# Mutating a minibinder against a bacterial esterase

The target is a bacterial esterase.

Target sequence: MTTLIERPDDPVGEESAPGNAVIVHGKPGREEYYNPDVPSSSNHHWLPWLAKQLIVRDIPAHTPEMPHAYAPNYPAWCREFERYDVNPGTLLVAHSCGSGFLVRWLSEHPAVRVNRVVLVAPWLDPDGNRAPGFFDFAIDPGLVGRTAGLTILNSDDDGEQIQRTVRILRDALPGAGYREMHGLGHFGSNDLGGVAFPELLSLLTDPATVPA

Starting binder sequence: NQILKQIGLTIKIRKIIIKLMKAKNNEEFDADGAFESLWEDKRMVRKLEEMLKTGKNVEEIKELIKILEKQIKILEDLLRKHGADPKEIKNVGM

Modelled complex:
Amino acid sequence: MTTLIERPDDPVGEESAPGNAVIVHGKPGREEYYNPDVPSSSNHHWLPWLAKQLIVRDIPAHTPEMPHAYAPNYPAWCREFERYDVNPGTLLVAHSCGSGFLVRWLSEHPAVRVNRVVLVAPWLDPDGNRAPGFFDFAIDPGLVGRTAGLTILNSDDDGEQIQRTVRILRDALPGAGYREMHGLGHFGSNDLGGVAFPELLSLLTDPATVPA
Amino acid sequence: NQILKQIGLTIKIRKIIIKLMKAKNNEEFDADGAFESLWEDKRMVRKLEEMLKTGKNVEEIKELIKILEKQIKILEDLLRKHGADPKEIKNVGM
Repeated sequence: MTTLIERPDDPVGEESAPGNAVIVHGKPGREEYYNPDVPSSSNHHWLPWLAKQLIVRDIPAHTPEMPHAYAPNYPAWCREFERYDVNPGTLLVAHSCGSGFLVRWLSEHPAVRVNRVVLVAPWLDPDGNRAPGFFDFAIDPGLVGRTAGLTILNSDDDGEQIQRTVRILRDALPGAGYREMHGLGHFGSNDLGGVAFPELLSLLTDPATVPA
Repeated sequence: NQILKQIGLTIKIRKIIIKLMKAKNNEEFDADGAFESLWEDKRMVRKLEEMLKTGKNVEEIKELIKILEKQIKILEDLLRKHGADPKEIKNVGM
């Protein structure tokens, strides 16, 4: 309350400092999902590291854990995602299946505006046989205009379905920024050499990295 | 180094996951998870082979490759056992 009161004349929220963030994980394997000795999807790889980097910048970071994520169900993912306030100050970042989820959700909610969006290694199940029904939607070509900038973050050696999804998204969303990294595969800990992903943090927080 | 450390941790986790996969019947078997694991293990082998060219940590790298190649064979056999397309198995990571 007090911080917002001290700036009553702030412009419309597109240029305000981010107020919160939602980080959406990808699709795990079934055995991984049920193994209590493996971190949950929202606590795996760079996701918890990123959440903490945002928290220390006074940006509350939400990391929903999607139910039965090995067999994703779009209404169930919407229910968990929509528990959080999504508004023009909200940063959105996601990995793989979660990136595809964000594209669908934003396409189907045309009244919603958000802050920056980063789609890490996006996946839309381009063969249609691994997440049946989860991506039954039309991409809204106007969705980039409802963000403070959307970046597709890809590694040149990620899997064939990721490369195909990146091509689909770049064709459908011509206003999206594109950042290609090299040799980082699917952006797991094995490729990053740990959990830190400073290039991703920069895309979300550095004023100089706003995509064209 | 940090990449070798992370690969070692993934190998340990994969061993547990493979044990659970071996216990599944056809209806319970997660072919998608097995294909993802196979892709990751093949990729780790390629990364380790590239690191061998530096001449550093050669014995550790060779041991990790040996373990990964065993895991790759097991994953391929599980996929075949559960009816996955042989062409798809062959082409993973190609």

Every structure and outcome here reflects a computed view of the interface, not a laboratory measurement.

## The first helix

Does predicted binding survive I16W intact?

Yes, it is about the same. The binder's Ile16 only grazes the target's Asn35, whereas tryptophan rests against it and adds a hydrogen bond. The extra contact brings no clear benefit, so the starting sequence remains the working design.

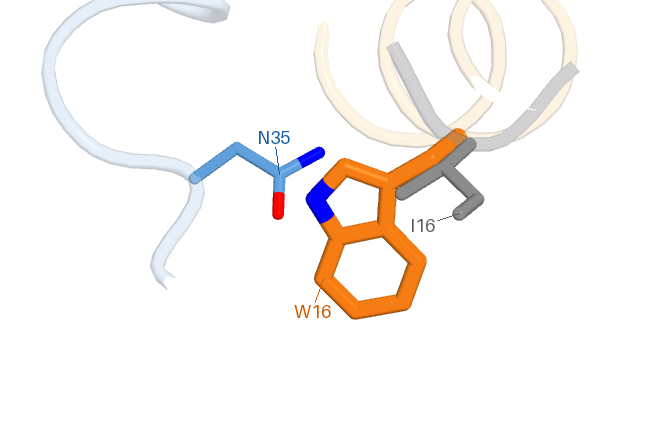
I16W beside the target's Asn35, with the old side chain gray, the new one orange and target residues blue. Here and below, any dashes link polar atoms that lie close in one sampled model; the discussion ignores those that don't recur across predictions.

Does I7N damage binding in the model?

It does, severely. The binder's Ile7 lies against the target's Asn190 and hydrogen-bonds to it through the backbone. With asparagine, the binder cannot be placed reliably, which suggests that the hydrophobic side chain supports this contact or the helix itself. Ile7 stays.

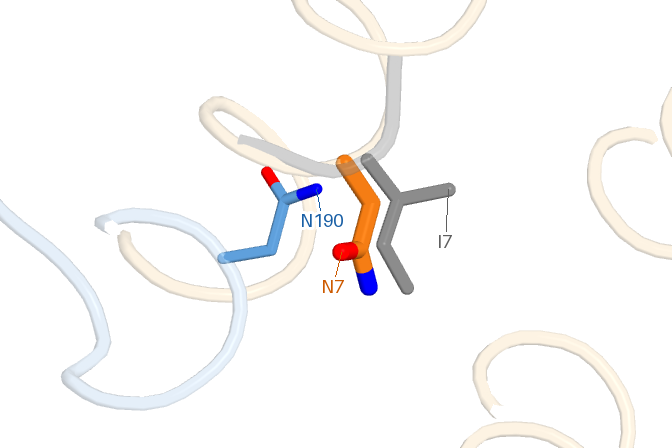
I7N beside the target's Asn190.

## The second helix

How does I13L+R43M change predicted affinity?

It probably lowers it sharply. The binder's Ile13, on the first helix, hardly reaches the target's Val38, but Arg43 forms salt bridges with the target's Asp157 and Asp191 and a hydrogen bond to its Gly183 backbone. The mutant has no dependable placement and is dropped. Losing the positive charge is a plausible cause, though neither mutation is tested alone.

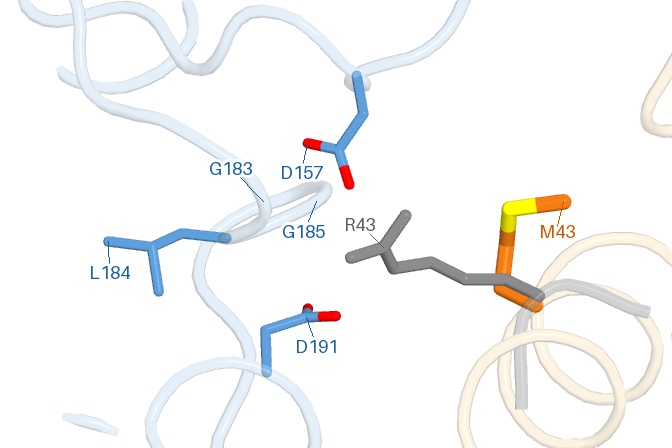
R43M among the target's Asp157, Gly183, Gly185 and Asp191.

Does modelled binding hold up under E36R?

Yes, and it improves. The binder's Glu36 only brushes the target's Lys27 and Gly29. Arginine donates hydrogen bonds to the backbone of the target's Lys27 and Pro28, despite the lysine's like charge. Either those bonds or the removal of glutamate could explain the gain. E36R enters the working design.

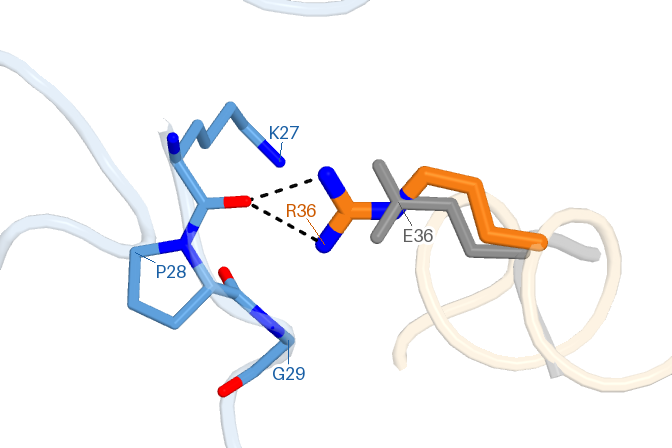
E36R beside the target's Lys27, Pro28 and Gly29.

Is W39T expected to harm binding?

Yes, badly. The binder's Trp39 covers the target's Asp158, Gly159, Gly185 and His186, where the glycines leave backbone accessible to a broad ring. Threonine, apparently too small, makes no lasting contact, and the binder's Arg43 also loses its links to the target's Asp157 and Gly183. Trp39 is retained.

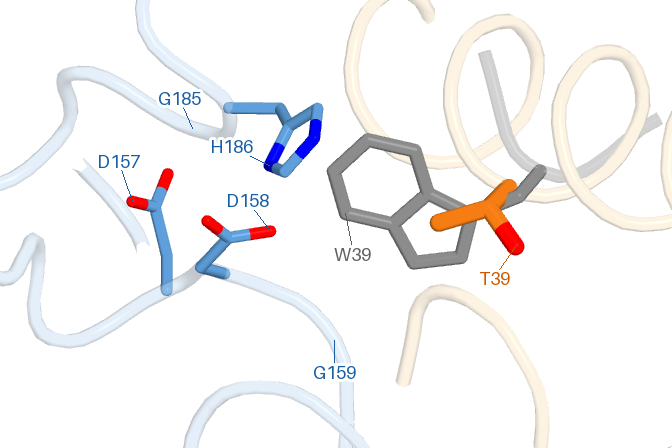
W39T against the target's Asp158, Gly159, Gly185 and His186.

## Around the target's Arg30 and Glu31

What does L20Q+M21I do to computed affinity?

It probably raises it. Both binder positions lean on the target's Glu31 before and after, and the Gln20 amide adds a hydrogen bond to the target's Asn35 that leucine cannot make. Among other shifts, the binder's Arg14 gains a salt bridge with the target's Glu32, and its Ile17 meets the target's Val38. Neither mutation can be credited alone, and both are carried forward.

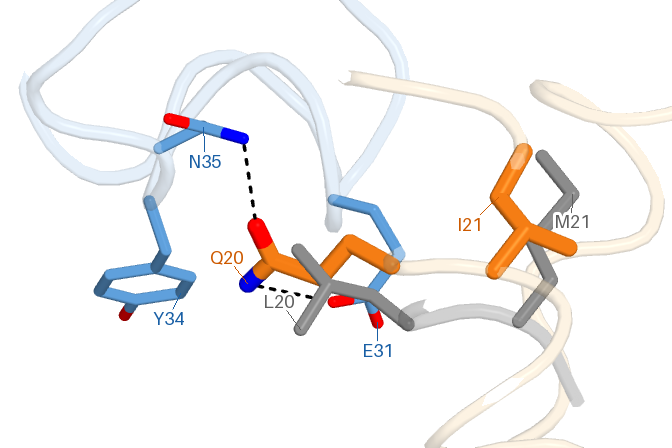
L20Q+M21I near the target's Glu31, Tyr34 and Asn35.

Does predicted binding come through E28W intact?

No, it weakens. Glu28, in a binder loop, skims the target's Arg30 and Glu31, while tryptophan settles against the target's Arg30 and Tyr70. However, the binder's Gln6, Arg14 and Ile17 each lose a contact, so the bulky ring may disturb the seating of the first helix. The mutation is set aside.

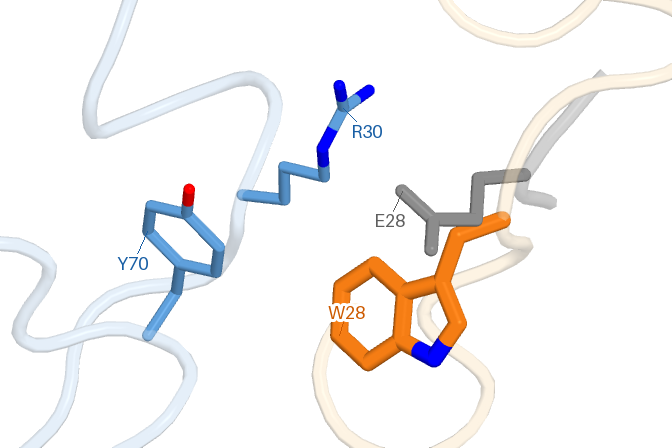
E28W beside the target's Arg30 and Tyr70.

## Along the first helix and its ends

Does Q6Y damage modelled binding?

It doesn't; predicted binding improves. Like the binder's Gln6, tyrosine sits against the target's Ser189, Gly193 and Gly194, although it gives up the hydrogen bond to Ser189. A ring with a polar tip may suit this glycine-rich patch, but the contacts alone do not explain the gain. Q6Y joins the working design.

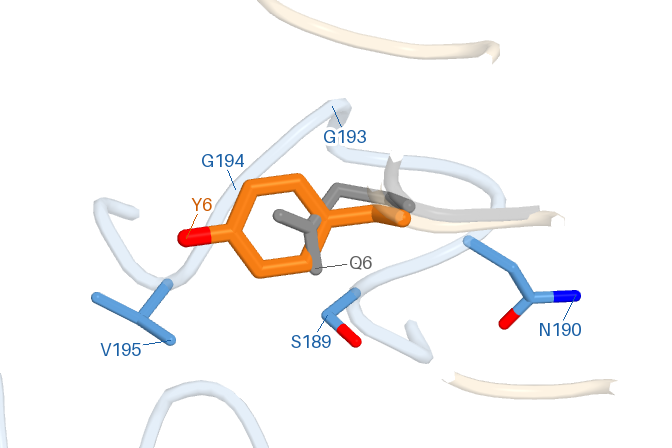
Q6Y against the target's Ser189, Gly193 and Gly194.

How does K24L change expected affinity?

It probably lowers it greatly. The binder's Lys24 lies along the target's Glu31, whereas leucine finds no stable partner. The binder's Asp30 also loses contacts with the target's Gly29 and Glu31. Lysine's positive charge may help these acidic groups sit close together, and it is kept.

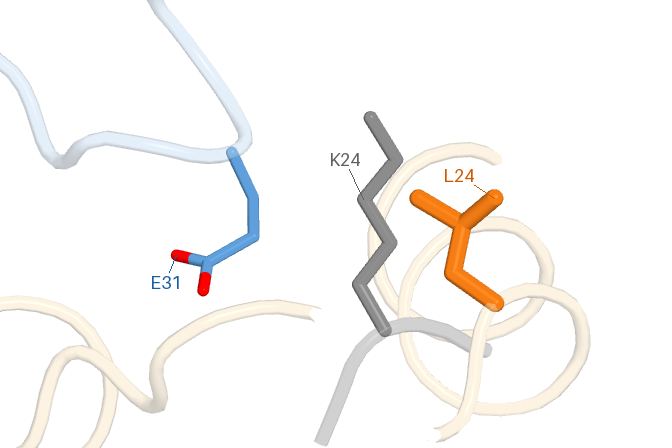
K24L beside the target's Glu31.

Does binding withstand I17E in the prediction?

No, it weakens sharply. The binder's Ile17 nestles against the target's Glu32 and Val38. Glutamate instead lies beside the target's Glu31, and the salt bridge from the binder's Arg14 disappears. Repulsion from this acidic patch and lost hydrophobic packing are the likely causes. Ile17 stays.

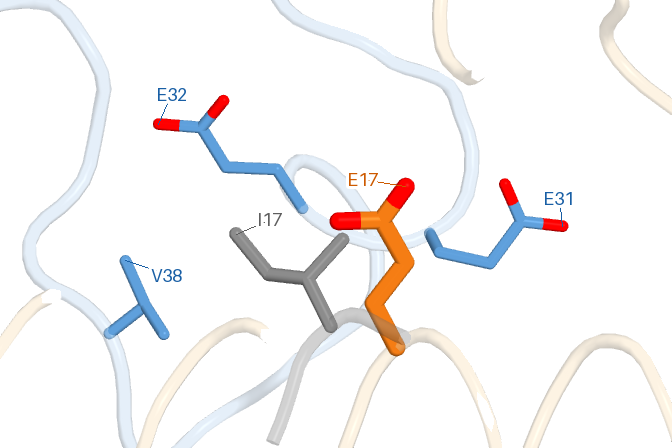
I17E near the target's Glu31, Glu32 and Val38.

Is Q2K predicted to hurt binding?

Yes, heavily. Gln2, just ahead of the binder's first helix, scarcely meets the target's Gly193. Lysine makes fuller contact there, but the binder's Thr10, Arg14 and Ile17 lose their respective contacts with the target's Asn190, Glu32 and Val38. The local gain may come at the expense of the helix's fit, and Gln2 remains.

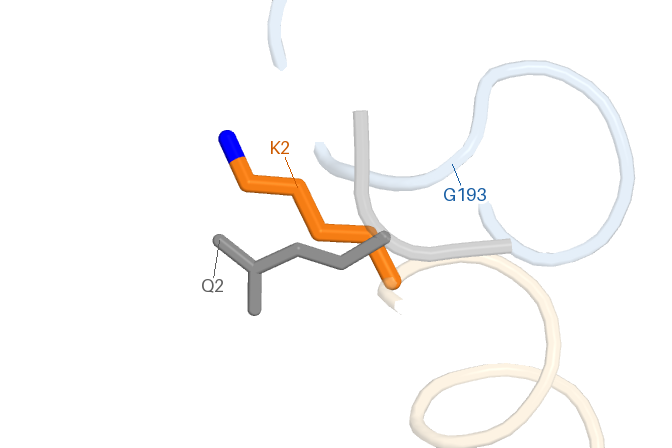
Q2K beside the target's Gly193.

How does Y6F affect modelled affinity?

It probably reduces it a great deal. Phenylalanine covers the target's Ser189, Gly193 and Gly194 just as the binder's Tyr6 does, while the binder's Arg14 loses its salt bridge. The missing hydroxyl appears to matter, but it shows no hydrogen bond to the target, so the reason is unclear. The working design keeps Tyr6.

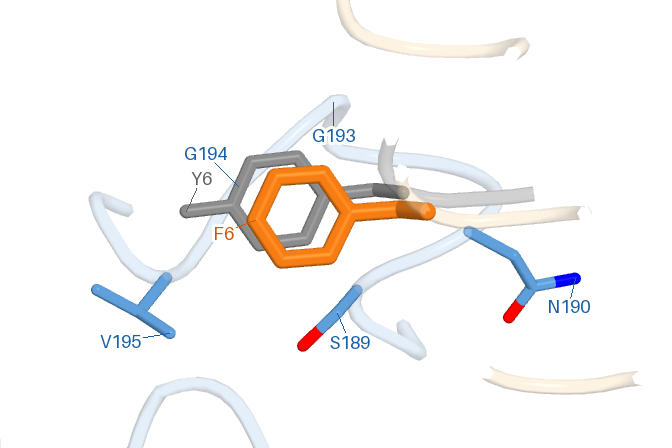
Y6F against the target's Ser189, Gly193 and Gly194.

## Facing the target's Lys27 to Val38

Does computed binding survive I13V+R36M?

Yes, essentially intact. Valine preserves the contact between the binder's Ile13 and the target's Val38, while methionine gives up the hydrogen bond from the binder's Arg36 to the target's Lys27 backbone. This hints that E36R helps mainly by removing glutamate, although the paired mutations could offset each other. Neither is adopted.

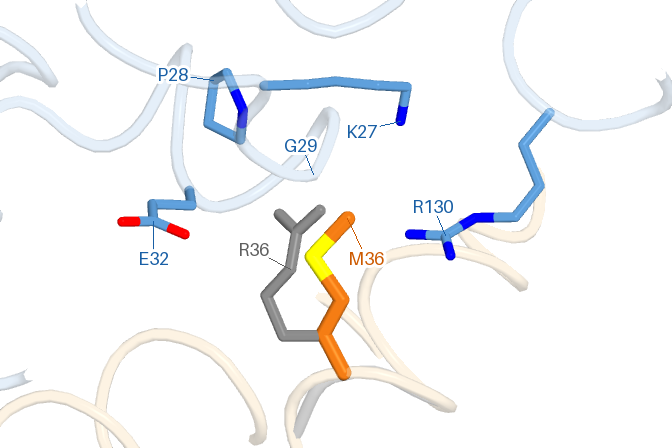
R36M near the target's Lys27, Pro28, Gly29 and Arg130.

Does I16L impair predicted binding?

It doesn't; the prediction is stable. The binder's Ile16 lightly touches the target's Asn35, Asp37 and Val38. Leucine fits more closely against the last two and makes a backbone hydrogen bond to Asn35, while the binder's Arg36 loses its own hydrogen bond. As with tryptophan, more contact here yields no advantage, and Ile16 stays.

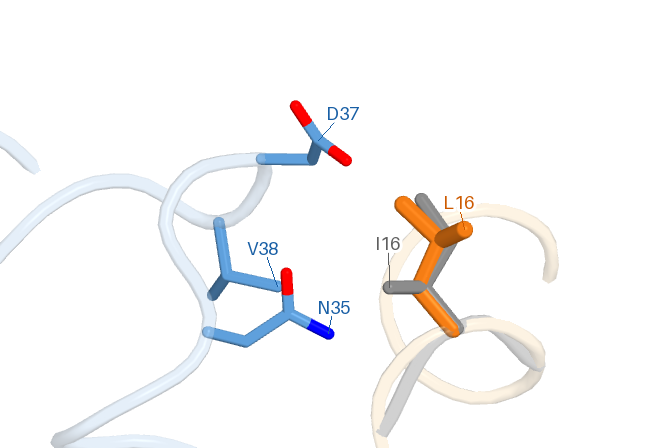
I16L beside the target's Asn35, Asp37 and Val38.

What does R14H do to expected affinity?

It probably lowers it. The binder's Arg14 forms a salt bridge with the target's Glu32. Histidine, shorter and mostly neutral, holds no consistent contact, suggesting that this position needs reach, positive charge or both. Arg14 is retained.

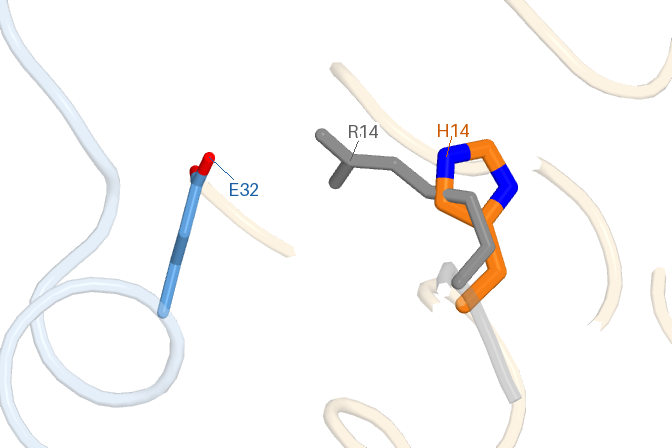
R14H beside the target's Glu32.

Does modelled binding hold up under E28K?

Yes, it is about unchanged. In the working design, Glu28 now forms a salt bridge and a backbone hydrogen bond with the target's Arg30. Lysine loses both, yet still rests against Arg30 despite the like charge. Given the tryptophan result, a flexible polar side chain may matter more here than its charge. Glu28 stays.

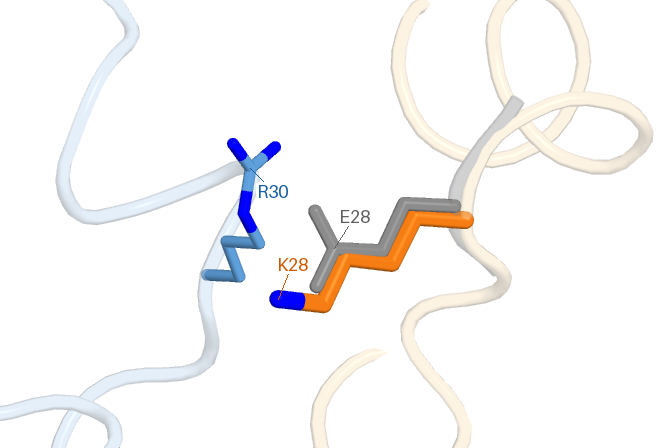
E28K beside the target's Arg30.

## The whole interface

The best design carries Q6Y+L20Q+M21I+E36R. It is predicted to bind far better than the start, and its interface is modelled with confidence.

Final binder sequence: NQILKYIGLTIKIRKIIIKQIKAKNNEEFDADGAFRSLWEDKRMVRKLEEMLKTGKNVEEIKELIKILEKQIKILEDLLRKHGADPKEIKNVGM

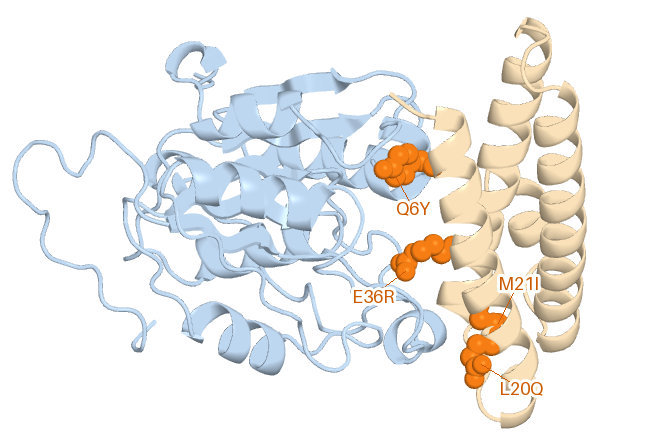
The final complex, with the target pale blue, the binder pale orange and side chains that differ from the start as orange spheres.

On the binder's second helix, the predictions favor a broad aromatic side chain at position 39 over the target's Gly159 and Gly185, and probably arginine at 43 between the target's Asp157 and Asp191. Position 36 does better with arginine than glutamate, though methionine may also serve.

On the first helix, they favor tyrosine at 6, hydrophobic isoleucine at 7 and 17, and long, positively charged side chains at 14 and 24 facing the target's Glu32 and Glu31. The binder's Gln20 and Ile21 are favored as a pair. Position 16 tolerates other hydrophobic residues, and loop position 28 accepts either charge.

The predictions argue against an acid at binder position 17, phenylalanine at 6, lysine at 2 and tryptophan at 28. The last two suggest avoiding a new local contact when it costs established ones along the first helix.